# Fitting a minibinder to a SUKH-3 immunity protein

An isoleucine juts from a helix of the SUKH-3 immunity protein of Thermomonospora echinospora, about a turn from a pair of glycines. Around it lie leucines, a proline and a tyrosine, along with polar and charged residues. This is the site for our 90-residue minibinder.

Target sequence: MCSTRPKAVPLMPGRSPQDRERRVSLHGVDPCEEYLCELRSPLRTLGCPAELVRPEPGALVLRVSYPDRPLDSEDVVCAWTEGEWWFTWIGGHIIGPAEDLGGVAIAIYRTLRDGQVPS

Starting binder: MSIELDLGDGSPPFSPSPSPRVRVVLEADGRVRIRFRFPGLSRRQEREIVRALRALMEAIADFPEEDYPPFQRLVADRAIWLARKLRRRQ

Predicted starting complex, target first:
Amino acid sequence: MCSTRPKAVPLMPGRSPQDRERRVSLHGVDPCEEYLCELRSPLRTLGCPAELVRPEPGALVLRVSYPDRPLDSEDVVCAWTEGEWWFTWIGGHIIGPAEDLGGVAIAIYRTLRDGQVPS
Amino acid sequence: MSIELDLGDGSPPFSPSPSPRVRVVLEADGRVRIRFRFPGLSRRQEREIVRALRALMEAIADFPEEDYPPFQRLVADRAIWLARKLRRRQ
């Protein structure tokens, strides 16, 4: 039974069915913006600096620089699907669950380094 | 191969003081040993972070060794970040 199931389990203490409700209905804070903002730190550590950008009204993305080409970038979004927040590439291709920031950062780094961002 | 992480602010290596840093070792056979102590966390919270770090180290294990320096930094930063976040939510 080794590692067949990535457990993107949140590291949030005190999680209960009622705490799930609070996560979904955040007041005064856009969960998407918060997740994208938090993803910047691990990406910066991996050499992929990122900034929060609204290239069009209502479209919040995290613009992530390539580790070997700092003037080139790709956009990551955060979307609610199937009861959970996920990071995806612009075209909707799944990267990983928003609560697994380290794993998502590694996946982004791998994809950028390999030049395999889906279109 | 073994990866040993010093999880500080760029300060000296692990200390025997009452507020130890995090030490993560990835063994050459792929097993992960983690010793994690952080002031202000319960043992349950410390185990929770160790579990997250183990998952992260397993994700790193598939990369070639030349990629490990940035991953070492990531693991250190994630451990400290998670510990501070959990402590603030007590």

All structures and outcomes here come from computation, not laboratory measurement.

The starting binder uses its first helix and the following loop to cover the target's Ile106, while its second helix runs across Pro42, Thr45 and Leu46. Each candidate is compared with the reference, the best design so far. Substitutions always refer to the binder.

## Leu74→Met, Asp77→Glu and Arg78→Gln

What happens when these three second-helix residues change together?

Prediction: A large gain, making this the reference. Met74 keeps leucine's contacts with the target's Pro42, Leu46 and Ile106 and adds Thr45 and Gly102, perhaps because its flexible chain follows the surface better. Glu77 preserves a hydrogen bond to the target's Thr45. Gln78 touches Leu101, as arginine did, and hydrogen-bonds to Gly102's backbone.

Elsewhere, the binder's Asp62 gains a salt bridge to Arg110, and its Trp81 gains a hydrogen bond to Glu38 and contact with Leu101. Its Phe63 leaves Ile106, and its Pro70 slips from Leu46. No single substitution can claim the credit.

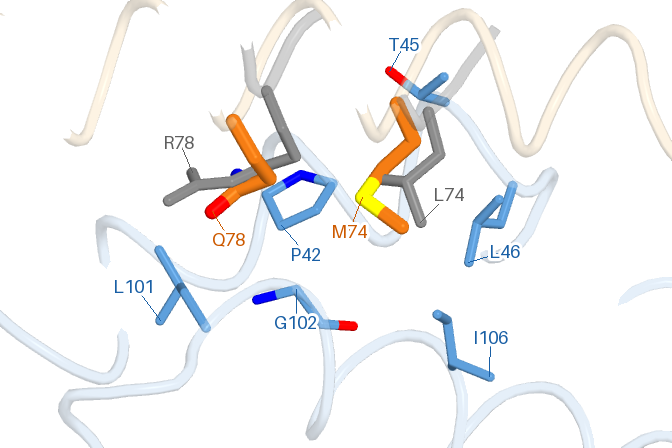
Leu74→Met and Arg78→Gln by the target's Pro42, Thr45, Leu46, Leu101, Gly102 and Ile106, with old side chains gray, new ones orange and target residues blue. Here and below, any dashes link polar atoms that lie close in one sampled model; the discussion ignores those that don't recur across predictions.

## Trp81→Val

How does a much smaller residue fare in the second helix?

Prediction: Valine is expected to enhance affinity, and it joins the reference. Tryptophan lay against the target's Glu38 and Leu101, hydrogen-bonding to the former, whereas valine makes no lasting contact. The binder's Gln78 also loses its bond to Gly102. These losses don't explain the gain, though removing a bulky ring may let the helix settle more comfortably.

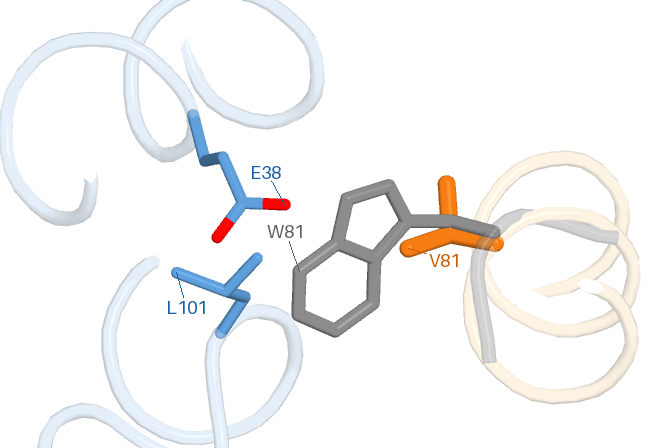
Trp81→Val with the target's Glu38 and Leu101.

## Leu56→Tyr, Gln72→Ala and Leu82→Ile

What comes of one substitution in the first helix and two in the second?

Prediction: The ranking is about the same, so the reference stays. Leu56 rests against the target's Gly102 and Ile106. Tyrosine retains both, extends to Gly103 and Asp100, and hydrogen-bonds to that aspartate, without evident benefit. Positions 72 and 82 stay off the target.

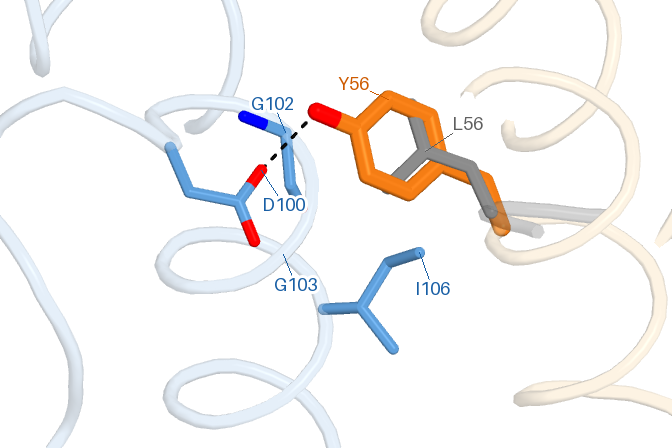
Leu56→Tyr beside the target's Asp100, Gly102, Gly103 and Ile106.

## Val32→Ile, Pro70→Lys and Met74→Phe

How does the binder take a strand substitution plus two in its second helix?

Prediction: It is expected to be a weaker binder and is set aside. Phe74 gains the target's Ala105 but loses Thr45, and the binder's Phe71 comes away from Ile106, suggesting that the rigid ring disturbs its neighbours. Lys70 reaches Leu46, which proline only grazed, and hydrogen-bonds to Tyr109. Position 32 makes no contact. Phe74 is a plausible culprit but isn't tested alone.

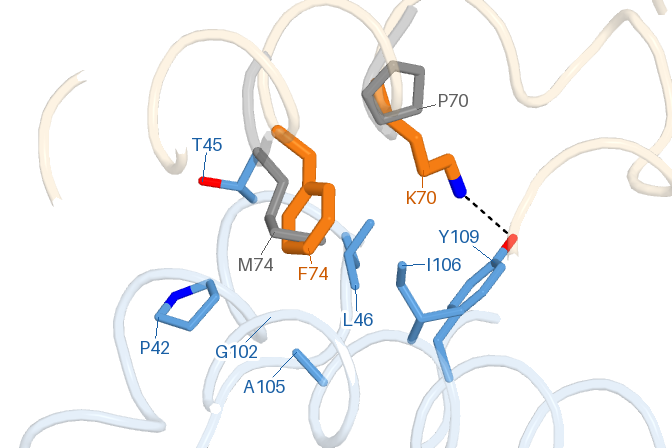
Met74→Phe and Pro70→Lys with the target's Pro42, Thr45, Leu46, Ala105, Ile106 and Tyr109.

## Phe63→Tyr, Asp67→Met and Pro70→Tyr

What if the loop and the start of the second helix change together?

Prediction: The candidate ranks far worse, with no reliable binding arrangement, and is dropped. In the reference, Phe63 nestles against the target's Tyr109 and Arg110, and Asp67 forms a salt bridge with Arg113. Methionine cannot pair with that charge, and two tyrosines might crowd the area, but these effects can't be separated.

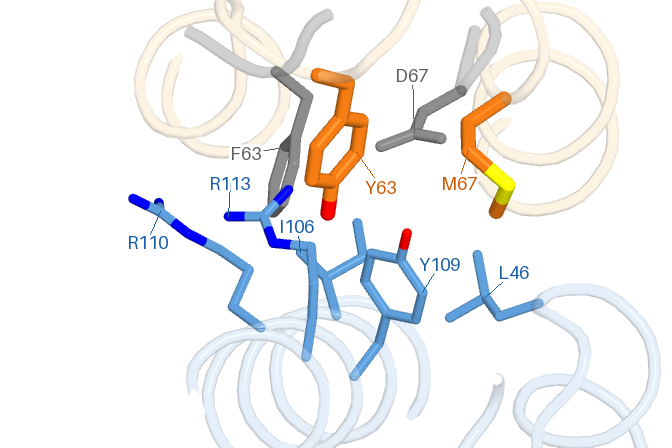
Phe63→Tyr and Asp67→Met near the target's Leu46, Ile106, Tyr109, Arg110 and Arg113.

## Arg21→Gly

Does it matter if the first strand loses a side chain?

Prediction: Glycine is expected to reduce affinity, so arginine stays. Neither residue holds a contact with the target, which leaves the result unexplained by the interface. Glycine's flexibility may loosen the strand and thereby the fold.

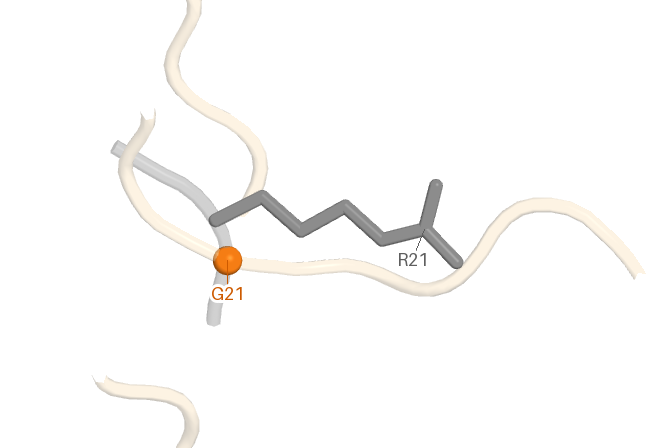
Arg21→Gly, with no target residue near enough to draw.

## Leu56→Tyr

What does this first-helix tyrosine do by itself?

Prediction: Essentially no change, and leucine remains. Tyrosine again adds the target's Gly103 and Asp100, including the hydrogen bond, to leucine's Gly102 and Ile106. A bond at an exposed edge may merely replace one to water.

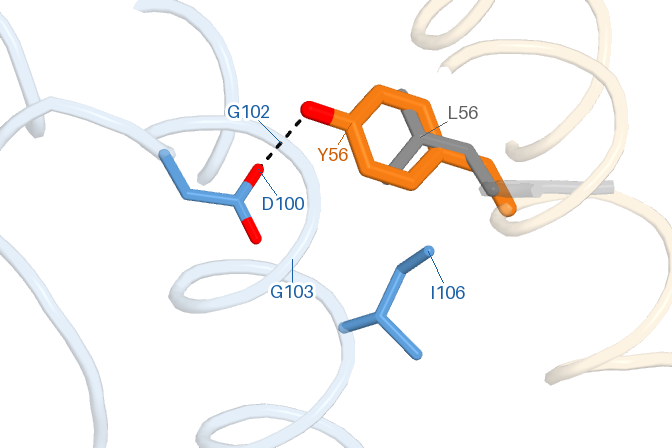
Leu56→Tyr by the target's Asp100, Gly102, Gly103 and Ile106.

## Ile3→Leu, Leu56→Tyr and Asp62→Glu

Do two conservative loop substitutions alter the tyrosine's result?

Prediction: This candidate ranks level with the reference, which stands. Tyr56 repeats its contacts, and position 3 stays clear of the target. Glu62 maintains aspartate's salt bridge with the target's Arg110, so either acid appears to serve. The binder's Asp67 also picks up a hydrogen bond to Tyr109.

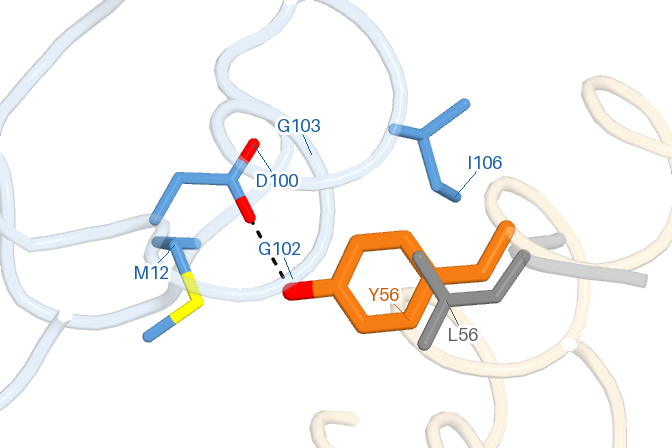
Leu56→Tyr with the target's Met12, Asp100, Gly102, Gly103 and Ile106.

## Glu66→Gln, Pro70→Lys and Gln78→Leu

Where do these three substitutions along the second helix lead?

Prediction: Affinity is expected to stay much the same, and none is kept. Lys70 lies along the target's Leu46 and Tyr109, hydrogen-bonding to the latter. Leu78 touches Leu101 where glutamine touched Pro42, and the binder's Met74 loses Gly102. Position 66 has no steady partner. Gains and losses may cancel, and lysine's presence here suggests it wasn't the main problem alongside Phe74.

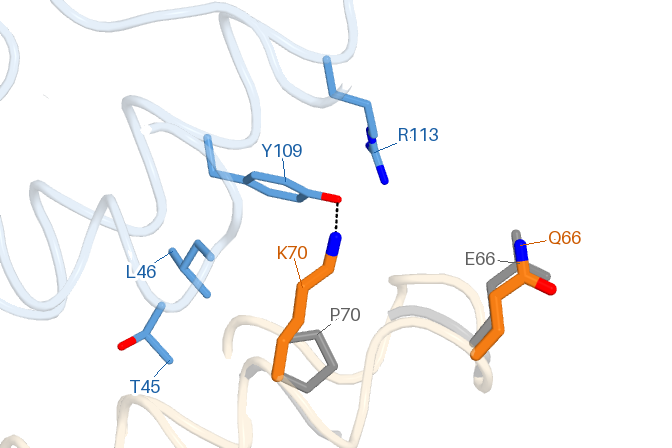
Pro70→Lys and Glu66→Gln near the target's Thr45, Leu46, Tyr109 and Arg113.

## Ala52→Met

What does a longer side chain do here in the first helix?

Prediction: The design is predicted to bind more weakly, so alanine is retained. Neither residue engages the target, and the contacts offer no explanation. Methionine might disturb the binder's own packing.

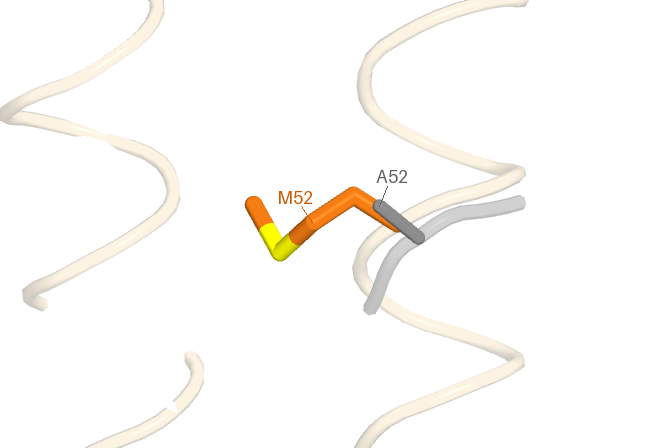
Ala52→Met, with no target residue within drawing range.

## Glu66→Trp, Phe71→Tyr and Glu77→His

How does the second helix respond to these three ring-bearing residues?

Prediction: A large loss, with no dependable placement on the target, leaves the reference unchanged. Phe71 normally sits among the target's Leu46, Ile106 and Tyr109, a largely nonpolar setting where a hydroxyl could be costly. Histidine replaces the glutamate bonded to Thr45, and tryptophan adds bulk where there was no contact. Any of them could contribute.

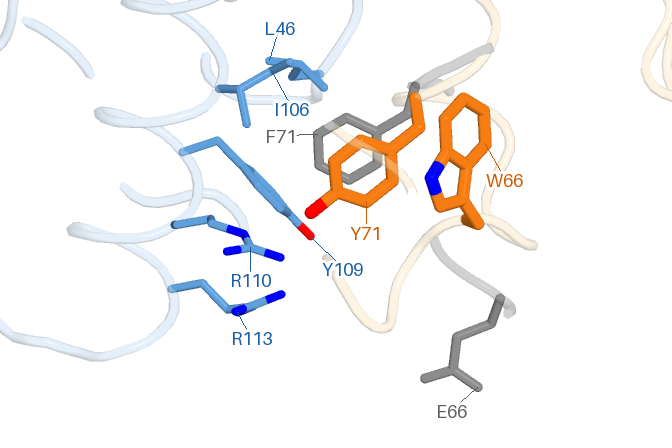
Phe71→Tyr and Glu66→Trp with the target's Leu46, Ile106, Tyr109, Arg110 and Arg113.

## Phe71→Leu

Can an aliphatic side chain stand in for this second-helix aromatic?

Prediction: The two rank about equally, and phenylalanine stays. Leucine keeps the target's Leu46 and Tyr109 but gives up Ile106, which the binder's Phe63 now touches. The binder's Asp67 also leans on Tyr109 and hydrogen-bonds to it. Neighbours seem able to compensate for a smaller hydrophobic residue.

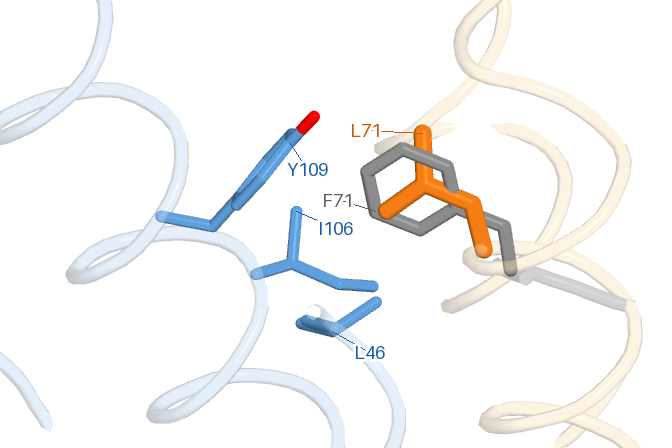
Phe71→Leu among the target's Leu46, Ile106 and Tyr109.

## Asp62→Asn

What follows when this loop acid becomes an amide?

Prediction: The candidate is expected to be a much weaker binder, and aspartate is kept. The salt bridge with the target's Arg110 disappears, leaving asparagine without a steady partner. Since asparagine is similar in shape, and glutamate was tolerated earlier, the negative charge is probably what matters.

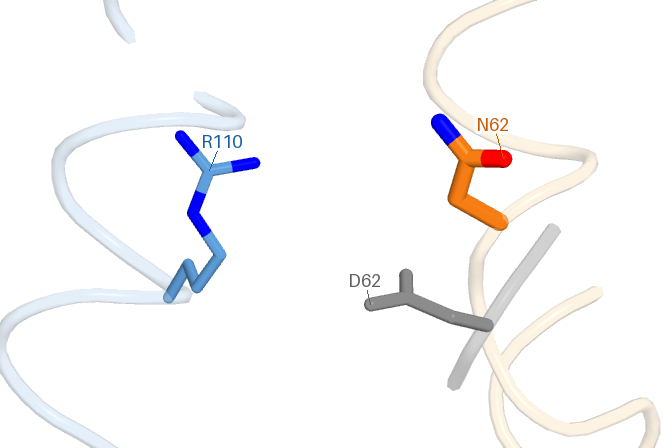
Asp62→Asn opposite the target's Arg110.

## Arg73→His

How does histidine compare with arginine in the second helix?

Prediction: It ranks far worse and is discarded, with no convincing complex emerging. Arg73 lies against the target's Thr45, which a shorter, stiffer histidine may be unable to do. That modest contact hardly accounts for so large a loss.

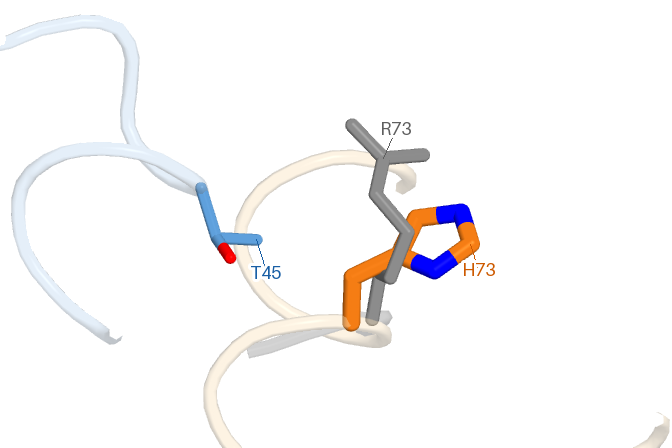
Arg73→His overlaid on the reference's pose, beside the target's Thr45.

## Asp6→Glu, Gly10→Val and Met74→Leu

What if two early loop residues change and position 74 reverts?

Prediction: Together they are expected to reduce affinity, and none is adopted. Leu74 still meets the target's Pro42, Leu46 and Ile106 but misses methionine's Thr45 and Gly102. That fits a preference for methionine, although positions 6 and 10, both off the interface, could affect the fold.

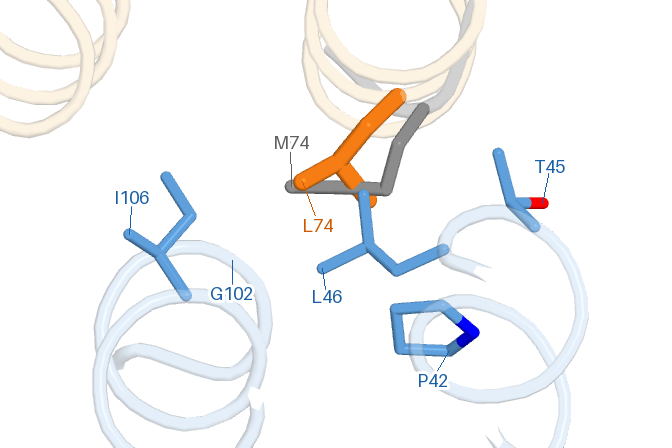
Met74→Leu with the target's Pro42, Thr45, Leu46, Gly102 and Ile106.

## Asp67→Val

What does a nonpolar residue do near the start of the second helix?

Prediction: A large loss, so aspartate stays. The binder no longer finds a well-defined position. Valine cannot form aspartate's salt bridge with the target's Arg113, and it is also less suited to a helix. The earlier candidate with methionine here lost its footing too, consistent with a need for the charge.

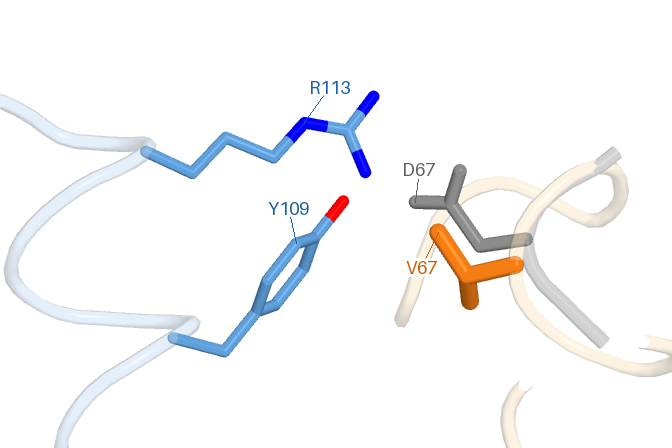
Asp67→Val overlaid on the reference's pose, near the target's Tyr109 and Arg113.

## Met74→Ser

How does a small polar residue fare midway along the second helix?

Prediction: The design is predicted to bind far more weakly and is not kept. No trustworthy complex forms. Methionine spans the target's Pro42, Thr45, Leu46, Gly102 and Ile106, and serine probably leaves a hollow in the middle of this mostly hydrophobic patch.

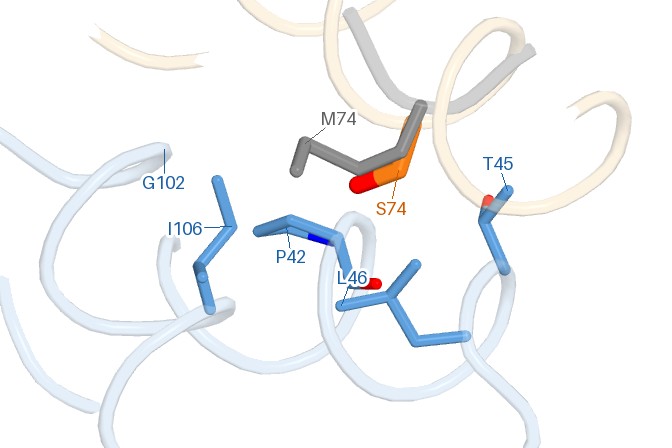
Met74→Ser overlaid on the reference's pose, with the target's Pro42, Thr45, Leu46, Gly102 and Ile106.

## Leu56→Val

What happens when this first-helix leucine is shortened?

Prediction: Valine ranks far worse, and leucine holds its place. Both touch the target's Gly102 and Ile106, so the contacts alone don't explain it. Given that the larger tyrosine was tolerated, valine may fill the space poorly, or its branching next to the backbone may strain the helix.

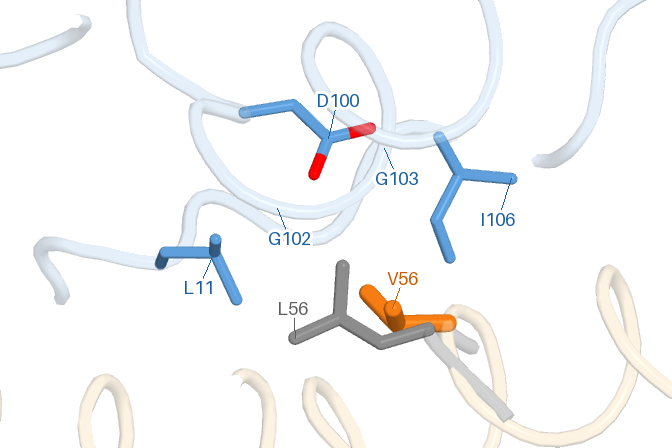
Leu56→Val with the reference overlaid on the new pose, near the target's Leu11, Asp100, Gly102, Gly103 and Ile106.

## What this target wants

The best design overall carries Leu74→Met, Asp77→Glu, Arg78→Gln and Trp81→Val. It is predicted to bind far more tightly than the starting binder, with a confidently modelled interface.

Final binder: MSIELDLGDGSPPFSPSPSPRVRVVLEADGRVRIRFRFPGLSRRQEREIVRALRALMEAIADFPEEDYPPFQRMVAEQAIVLARKLRRRQ

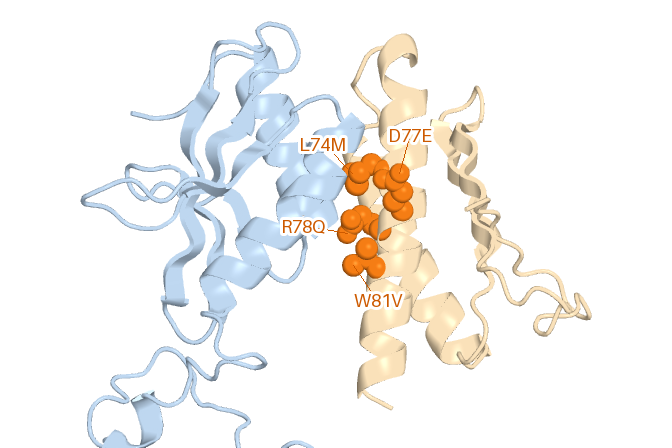
The whole final complex, with the target pale blue, the binder pale orange and side chains that differ from the start as orange spheres.

The predictions favor hydrophobic cover over the target's Pro42, Leu46, Ile106 and Tyr109, supplied by the binder's Leu56, Ile60, Phe63, Phe71 and Met74. Methionine looks the best of the residues tried at 74. Position 56 accepts leucine or tyrosine, and position 71 phenylalanine or leucine.

They also favor negative charges facing the target's arginines: aspartate or glutamate at binder position 62 for Arg110, and aspartate at 67 for Arg113. The binder's Arg73 and Glu77 meet Thr45. In the final model, its Gln78 also touches Pro42, its Lys85 pairs with Glu38, and its Ala59 backbone hydrogen-bonds to Arg110.

The predictions argue against neutralizing the acids at 62 and 67, shrinking to Val56 or Ser74, and using His73, and they prefer valine to tryptophan at 81. Even away from the interface, Gly21 and Met52 are best avoided. Extra contacts alone, such as Tyr56's hydrogen bond, need not bring a predicted gain.